# Tuning an antibody Fv against an actinomycete HIT family protein

The starting design was an antibody Fv that sat across a helix and a neighboring strand of the target, a HIT family protein from Actinomycetes.

Target: MSGRTPVTVVAETDAVLAFEHTHPSHPVHIVVMPKQHTPSLVDLGEGGDALLLKVLTVARDVAARVQEEHGAARVTANLGSYQESEHLHIHVTYGHQLESA

Starting Fv: VH: QVQLQQPGAELVKPGASVKLSCKASGYTFTRYAIHWVKQRPGRGLEWIGRIEANSGLTAYNEKFKSKATLQVDKPSSTAYMQLSSLTSEDSAVYYCARHLVGSKIAFDYWGQGTTLTVSS VL: QAVVTQESALTTSPGETVTLTCRSSTGAVTTSNVANWVQEKPDHLFTGLIGGTSNRAPGVPARFSGSLIGDKAALTITGGQTEDEAIYFCALEFTFVDVFGGGTKLTVL

A model of the two together, with the target as the first chain:
């Protein structure tokens, strides 16, 4: 993430980053993503299934924390026209979808 | 019977590093996170951080990010905390406590603590 | 960083009901702060009592209960006993980071 907009990192491993979304769509919106470039959930790049497992293992732990704090959590991956970045993002969210400003 | 075994004491010199251990037994280690907590007399408890045993995912108190490094060794069911650049301010009792992933009870079982003394 | 504040000391008598409180510098304590209560007895004996505001840990006596009262988390001991003399810490969670209060020394006379 060097040279990019700073984010609030909530948790991290050597391969995976979890941070608060800078433009959240929900009151609680955490992004979990691999540090290595991974185009999408269906195009894993060079990291393959092993990297995906690491990402999902972190997303599971992040979702557990959101559920502990708020009572529920949703885990989402966007594909195609729903994907705003060409890098895999797993969204962990809680609450009603926020209105666009 | 759940156990979190910690060495009773460690004596180290200023400027050194130390690696404190927390050996778990009597439960499935990878289902839990391990919290680390510092206690000094008159200072209460300070949460240092937490590590998820399965994923290695860590979260730290900002105060301790440059001081503490948390690790786990799954085969030995052991959590570790390394403290670097030791000073007299690091002299304290350090506890590990377990937390079932997904549970709202975040500190259900505690180790007996390691008394760390940093002295020349 | 958030500051979590507890009474420094309270005194009660056997059979009496006592309530310990836990306040956050960031505002009202809610269920999202996942309040936990921990008991410390002599020789550094720590036991988790309550988590998630009101959930009693297995094996913890029913006289211990947790709740939200006003803007604070609360630990209530109904019909306190002499063995309840201890230091009680609360912990509040703030987006994956835990913060302990300073602890309340409960004396049972």
């Amino acid at each position: 993430m060097s040279g990019r907009t700073p984010v609030t990192v909530v948790a991290e491993t050597d391969a995976v980053l979890a941070f608060e979304h800078t433009h959240p769509s929900h009151p609680v919106h955490i992004v979990v993503m691999p540090k290595q470039h991974t185009p999408s959930l269906v195009d894993l790049g060079e990291g393959g299934d092993a990297l995906l497992l690491k990402v999902l293992t972190v997303a599971r732990d992040v979702a557990a924390r959101v559920q502990e704090e708020h009572g529920a959590a949703r885990v989402t991956a966007n594909l195609g026209s729903y994907q705003e970045s060409e890098h895999l993002h797993i969204h962990v969210t809680y609450g009603h979808q926020l209105e666009s400003a | 019977q759940v156990q979190l075994q910690q060495p009773g004491a460690e004596l180290v010199k200023p400027g050194a590093s130390v690696k404190l251990s927390c050996k778990a037994s009597g439960y499935t280690f990878t289902r839990y996170a391990i919290h680390w907590v510092k206690q000094r007399p008159g200072r209460g408890l300070e949460w240092i951080g937490r590590i998820e045993a399965n994923s290695g995912l860590t979260a730290y108190n900002e105060k301790f990010k440059s001081k503490a490094t948390l690790q786990v060794d799954k085969p030995s069911s052991t959590a570790y905390m390394q403290l670097s650049s030791l000073t007299s301010e690091d002299s304290a009792v350090y506890y590990c406590a377990r937390h079932l992933v997904g549970s709202k009870i975040a500190f259900d079982y505690w180790g007996q603590g390691t008394t760390l003394t940093v002295s020349s | 960083q958030a500051v979590v504040t507890q009474e420094s000391a309270l005194t009660t008598s056997p059979g009496e009901t006592v309530t310990l409180t836990c306040r956050s510098s960031t505002g009202a304590v809610t269920t999202s702060n996942v309040a936990n209560w921990v008991q410390e007895k002599p020789d550094h004996l720590f036991t988790g009592l309550i988590g998630g505001t009101s959930n009693r840990a297995p094996g913890v006596p029913a006289r211990f209960s947790g709740s939200l009262i006003g803007d604070k988390a609360a630990l209530t001991i109904t019909g306190g006993q002499t063995e309840d003399e201890a230091i009680y810490f609360c912990a509040l969670e703030f987006t994956f980071v835990d913060v302990f209060g300073g602890g309340t020394k409960l004396t049972v006379l």

Numbering is sequential along each chain, not an antibody scheme. All structures here were computed, so every binding effect is a prediction, not a measurement.

Heavy L57 lay against target A11, E12, T13 and V58, while heavy T58 paired backbones with target E12. Along the helix, heavy S55 hydrogen-bonded to target D61, and heavy R50, E52 and H99 surrounded target R65. Light F96 nestled among target V10, V62, R65, V66 and E69, with light E93 close to target E68 and E69.

Each round began from the parent, meaning the best design so far, and was compared with it.

## Around target R65 and E69

Round 1 was heavy R50Q, and my read is a probable loss in predicted affinity. Heavy R50 had rested against target R65 despite their shared positive charge. Glutamine should have eased that repulsion, yet the variant could not be placed reliably, so no new contacts explained the drop.

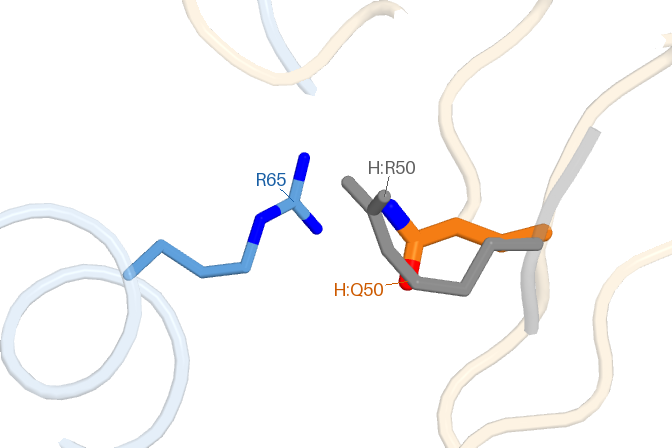
Heavy R50Q beside target R65, with the old side chain gray, the new one orange and target residues blue. Here and below, any dashes link polar atoms that lie close in one sampled model; the text goes by what most predictions agree on, which may be fewer bonds.

Carrying light V34Y in round 2, the binder formed a far weaker predicted interaction than the parent. The valine had leaned on target E69, and with tyrosine the model found no dependable binding mode. I suspect the ring was too large for that gap.

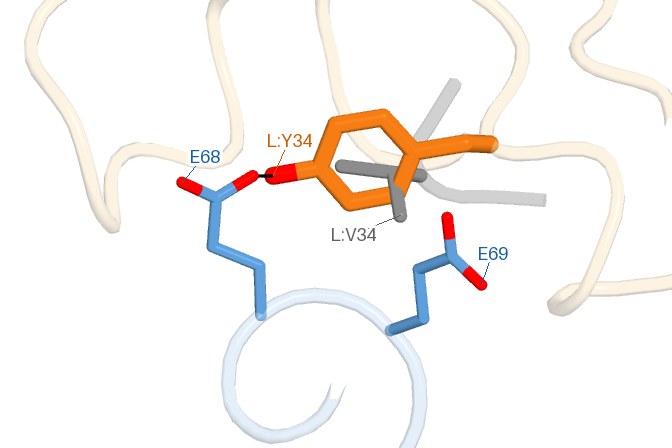
Light V34Y with target E68 and E69.

In round 3, light F94G sharply decreased predicted affinity. Light F94 had no consistent target contact, yet the glycine variant's placement became uncertain. Any effect was probably indirect, perhaps through the shape of CDR-L3.

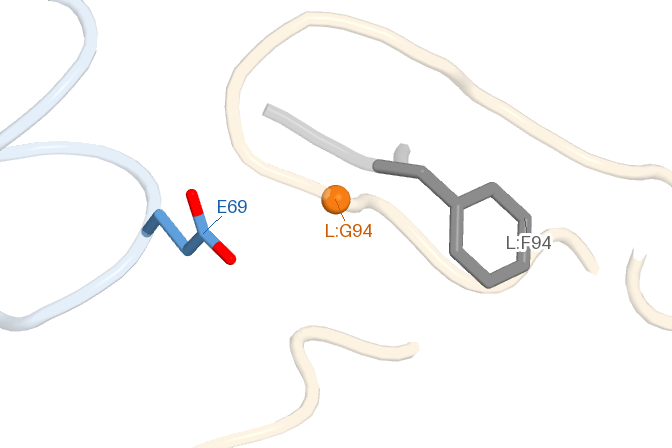
Light F94G with target E69.

My read on round 4, heavy A53L + light F94G, is probably no real difference in predicted affinity. Light G94 made a backbone hydrogen bond to target R65, which also gained bonds to light E93 and T95 but lost those to heavy E52 and H99. Set against round 3, heavy A53L seemed to offset the glycine, though the contacts did not show how: neither alanine nor leucine steadily touched the target. The starting design remained the parent.

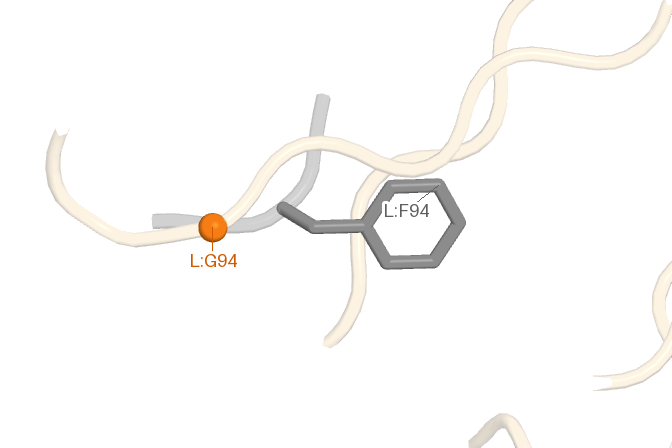
Light F94G, with no target residue near enough to draw.

With heavy E52F + N54D in round 5, the predicted interaction roughly matched the parent's. Heavy E52 had formed a salt bridge with target R65 while sitting uncomfortably near the acidic D61. Phenylalanine lay against both, and heavy D54 turned a marginal contact into a salt bridge with target R60. Heavy H99, however, lost its hydrogen bond to target R65. The gains and losses may have canceled, and neither swap was kept.

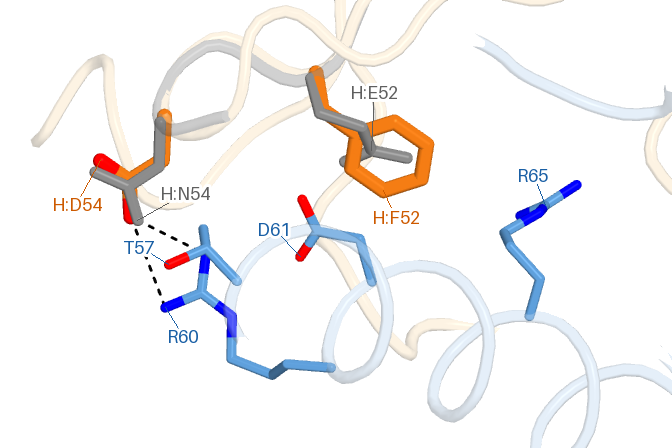
Heavy E52F + N54D with target T57, R60, D61 and R65.

In round 6, heavy H99L + light F96G greatly decreased predicted affinity. It removed both the histidine's hydrogen bond to target R65 and the ring that had filled the patch around target V10, V62 and V66. No trustworthy arrangement emerged, and either swap could have been responsible.

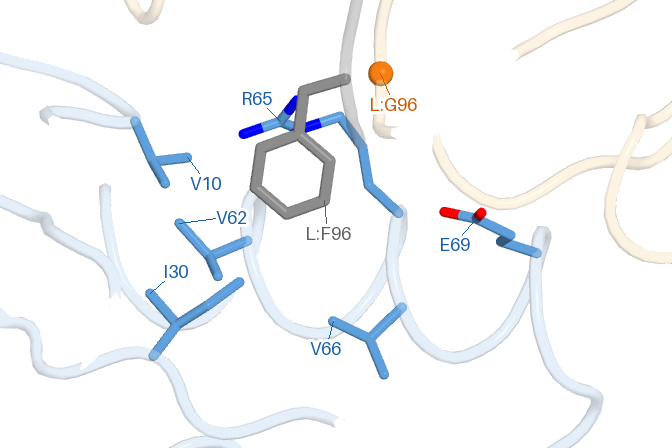
Light F96G with target V10, I30, V62, R65, V66 and E69.

## The strand edge and the helix face

Round 7 was heavy T58R + light T95K, which I read as a probable gain in predicted affinity. Heavy R58 kept the backbone bond to target E12, and light K95 reached a salt bridge with target E20, which threonine had only grazed. Added positive charge plausibly suited this acidic surface, though the round could not divide the credit. This became the parent.

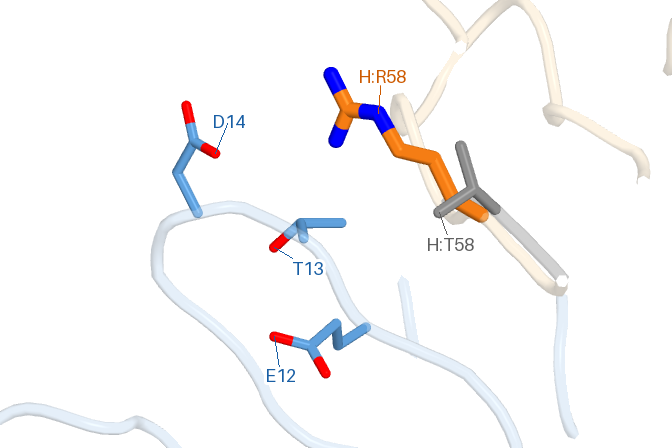
Heavy T58R with target E12, T13 and D14.

Carrying heavy E52F + light K95T in round 8, the binder formed a stronger predicted interaction than the parent. Heavy F52 lay against target D61 without the charge conflict, giving up the salt bridge to target R65, which gained one with light D98. Restoring light T95 removed the bridge to target E20, so that bridge was apparently dispensable. The new parent differed from the start by heavy E52F + T58R.

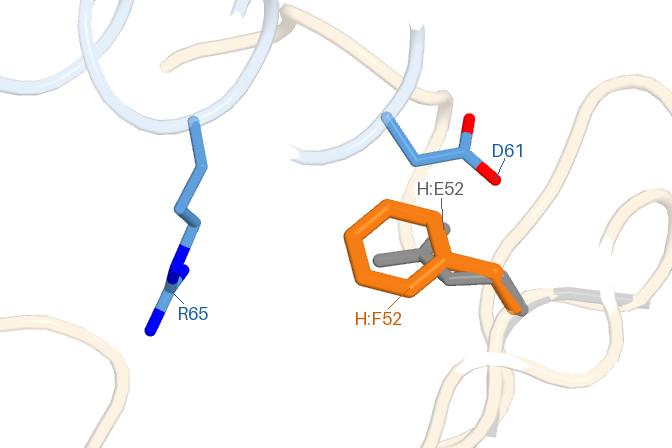
Heavy E52F with target D61 and R65.

In round 9, heavy F52Q decreased predicted affinity. Glutamine still touched target D61, but heavy S55 lost contact with target V58. Both side chains were neutral, so the ring probably offered something beyond removing a charge, such as a broad, rigid surface against the helix.

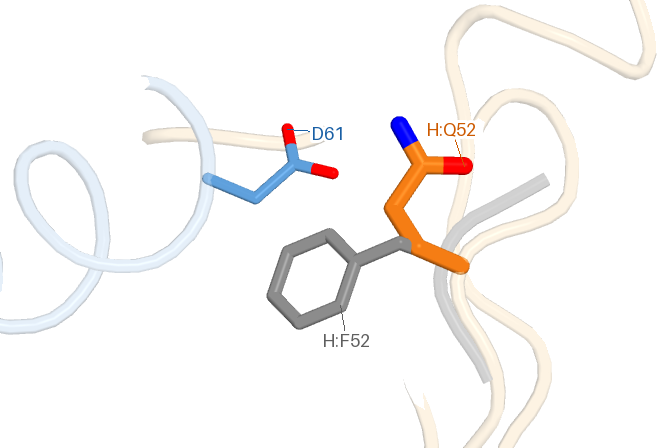
Heavy F52Q with target D61.

My read on round 10, light E93Q, is a probable gain in predicted affinity. In the parent, the glutamate had formed a salt bridge with target R65 but also sat near the acidic E68 and E69. Glutamine stayed against target R65, and backbone bonds appeared from heavy G102 to target E68 and light V97 to target R65, while light S32 lost its bonds to target E69 and H70. Relieving repulsion seemingly outweighed the lost bridge, and the swap was kept.

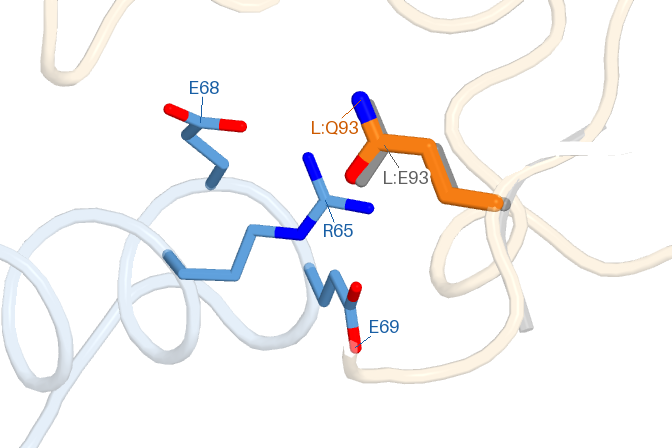
Light E93Q with target R65, E68 and E69.

With heavy S55N in round 11, the predicted interaction was far weaker than the parent's. Asparagine preserved the hydrogen bond to target D61 but lost serine's snug fit against target T57 and V58. The backbone bonds gained in round 10 also vanished, and light S32's returned. The larger side chain may have nudged the whole Fv along the helix.

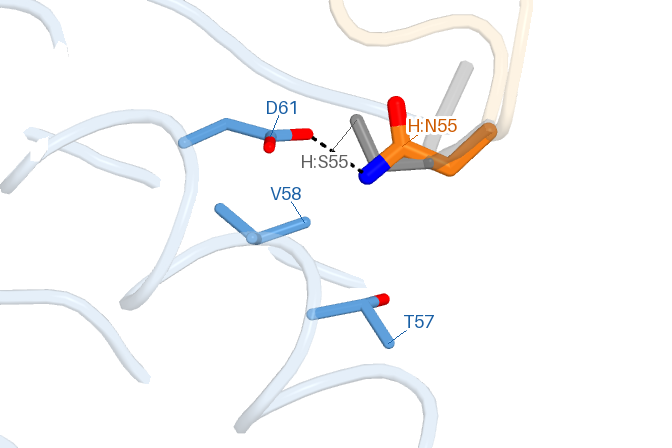
Heavy S55N with target T57, V58 and D61.

In round 12, heavy L57F sharply decreased predicted affinity. Leucine had fitted between the target strand at A11 and E12 and the helix at V58, whereas phenylalanine left the binding mode unresolved. Both are hydrophobic, so size or shape was the likely problem.

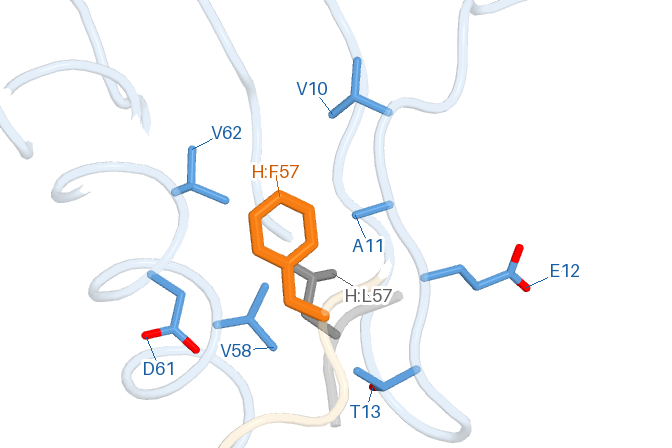
Heavy L57F with target V10, A11, E12, T13, V58, D61 and V62.

I read round 13, heavy L57F + R58Q, as a probable large loss in predicted affinity. In the parent, heavy R58 had bonded to the target E12 backbone, lain against T13 and formed a salt bridge with D14. The variant had no reliable placement, but heavy L57F alone had done the same, so the arginine's worth could not be judged here.

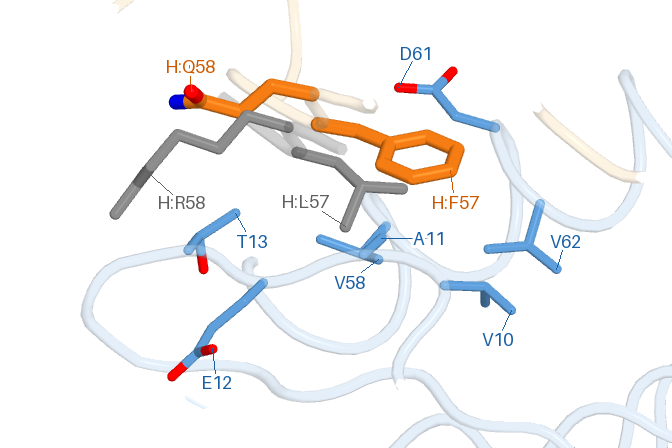
Heavy L57F + R58Q with target V10, A11, E12, T13, V58, D61 and V62.

## Target R65 and the surrounding loops

Carrying heavy R50Q in round 14, the binder formed a stronger predicted interaction than the parent. A like-charge pairing with target R65 became a hydrogen bond, and heavy F52 and H99 also engaged that arginine, while light Q93 and T95 let go of it. The same swap had hurt in round 1, when heavy E52 and light E93 were still present. Perhaps heavy R50 had balanced those acids and became a liability once they were gone. This variant became the parent.

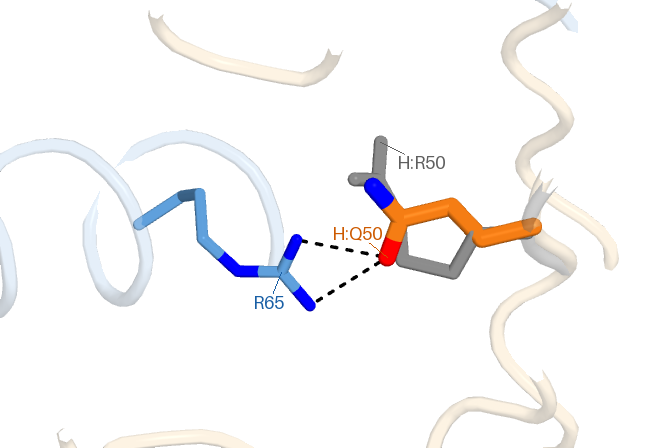
Heavy R50Q with target R65.

In round 15, heavy S103I decreased predicted affinity. Heavy S103 had made a backbone hydrogen bond to target E68, but isoleucine only brushed that residue, and heavy G102 lost its bond to it too. The branched side chain probably disturbed how CDR-H3 presented its backbone.

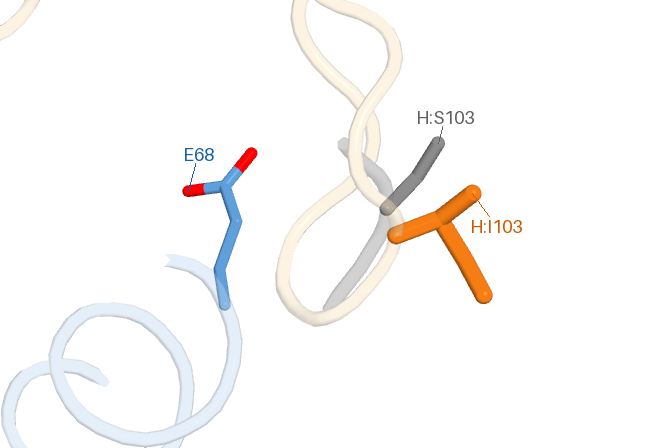
Heavy S103I with target E68.

My read on round 16, light T31P, is probably no real change in predicted affinity. Threonine and proline both just skimmed target E69, suggesting a position at the rim with little to contribute. The parent stayed.

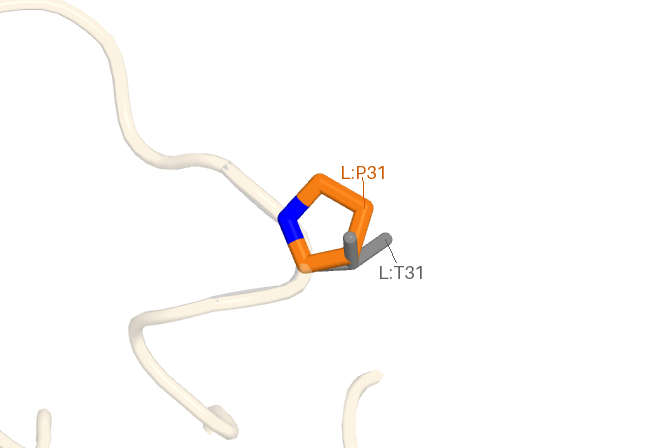
Light T31P, with no target residue within drawing range.

With light S32G in round 17, the predicted interaction about matched the parent's, and the swap was not kept. By then the serine only glanced off target E69 and H70, and glycine still grazed E69, so there was seemingly little to lose.

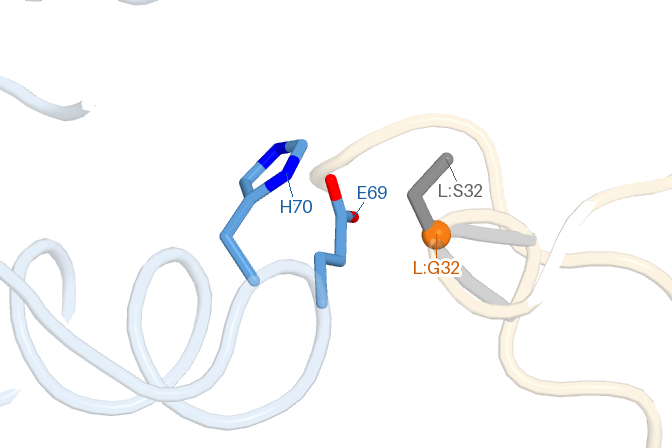
Light S32G with target E69 and H70.

In round 18, heavy A59S left predicted affinity essentially unchanged. Both small side chains rested against target A11, and the hydroxyl found no new bond, so the alanine stayed.

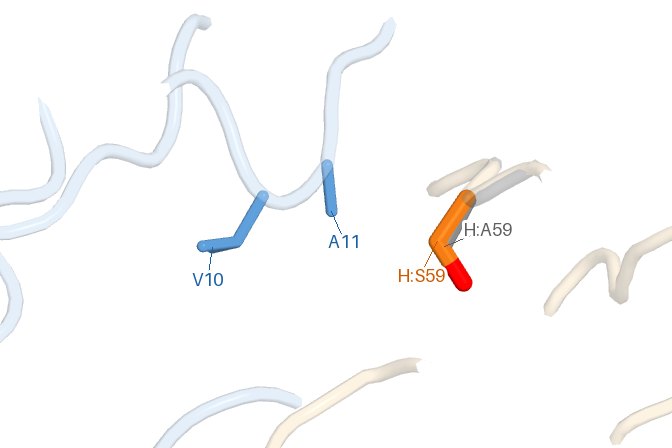
Heavy A59S with target V10 and A11.

## The whole interface

The best design came from round 14 and carried heavy R50Q + E52F + T58R and light E93Q. It was predicted to bind far better than the start, with a confidently modeled interface.

Final Fv: VH: QVQLQQPGAELVKPGASVKLSCKASGYTFTRYAIHWVKQRPGRGLEWIGQIFANSGLRAYNEKFKSKATLQVDKPSSTAYMQLSSLTSEDSAVYYCARHLVGSKIAFDYWGQGTTLTVSS VL: QAVVTQESALTTSPGETVTLTCRSSTGAVTTSNVANWVQEKPDHLFTGLIGGTSNRAPGVPARFSGSLIGDKAALTITGGQTEDEAIYFCALQFTFVDVFGGGTKLTVL

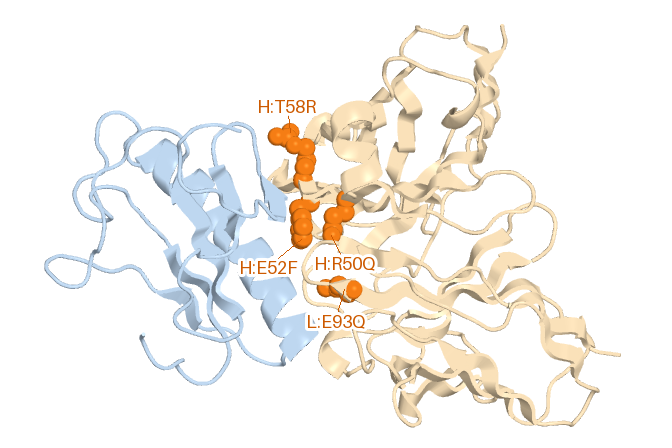
The final complex, with the target pale blue, the binder pale orange and side chains changed from the start as orange spheres.

At the target strand, the predictions favored leucine at heavy 57 and a backbone bond from heavy 58 to target E12. Arginine there also reached target D14, though it was never tested alone. Along the helix, they favored a small serine at heavy 55 and phenylalanine at heavy 52, lying over target D61 and R65.

Around target R65, E68 and E69, they favored neutral hydrogen bonders: glutamine at light 93 and, in that setting, at heavy 50. The best design also retained heavy H99 against target R65, the heavy G102 and S103 backbone bonds to target E68, and the light F96 ring against target V10, A11, V62 and R65. Light 31, light 32 and heavy 59 tolerated the swaps tried.

The predictions argued against added bulk at heavy 55, 57 and 103 or light 34, and against glycine at light 94 on its own. They also disfavored charges that paired with one residue on this helix while repelling its neighbors.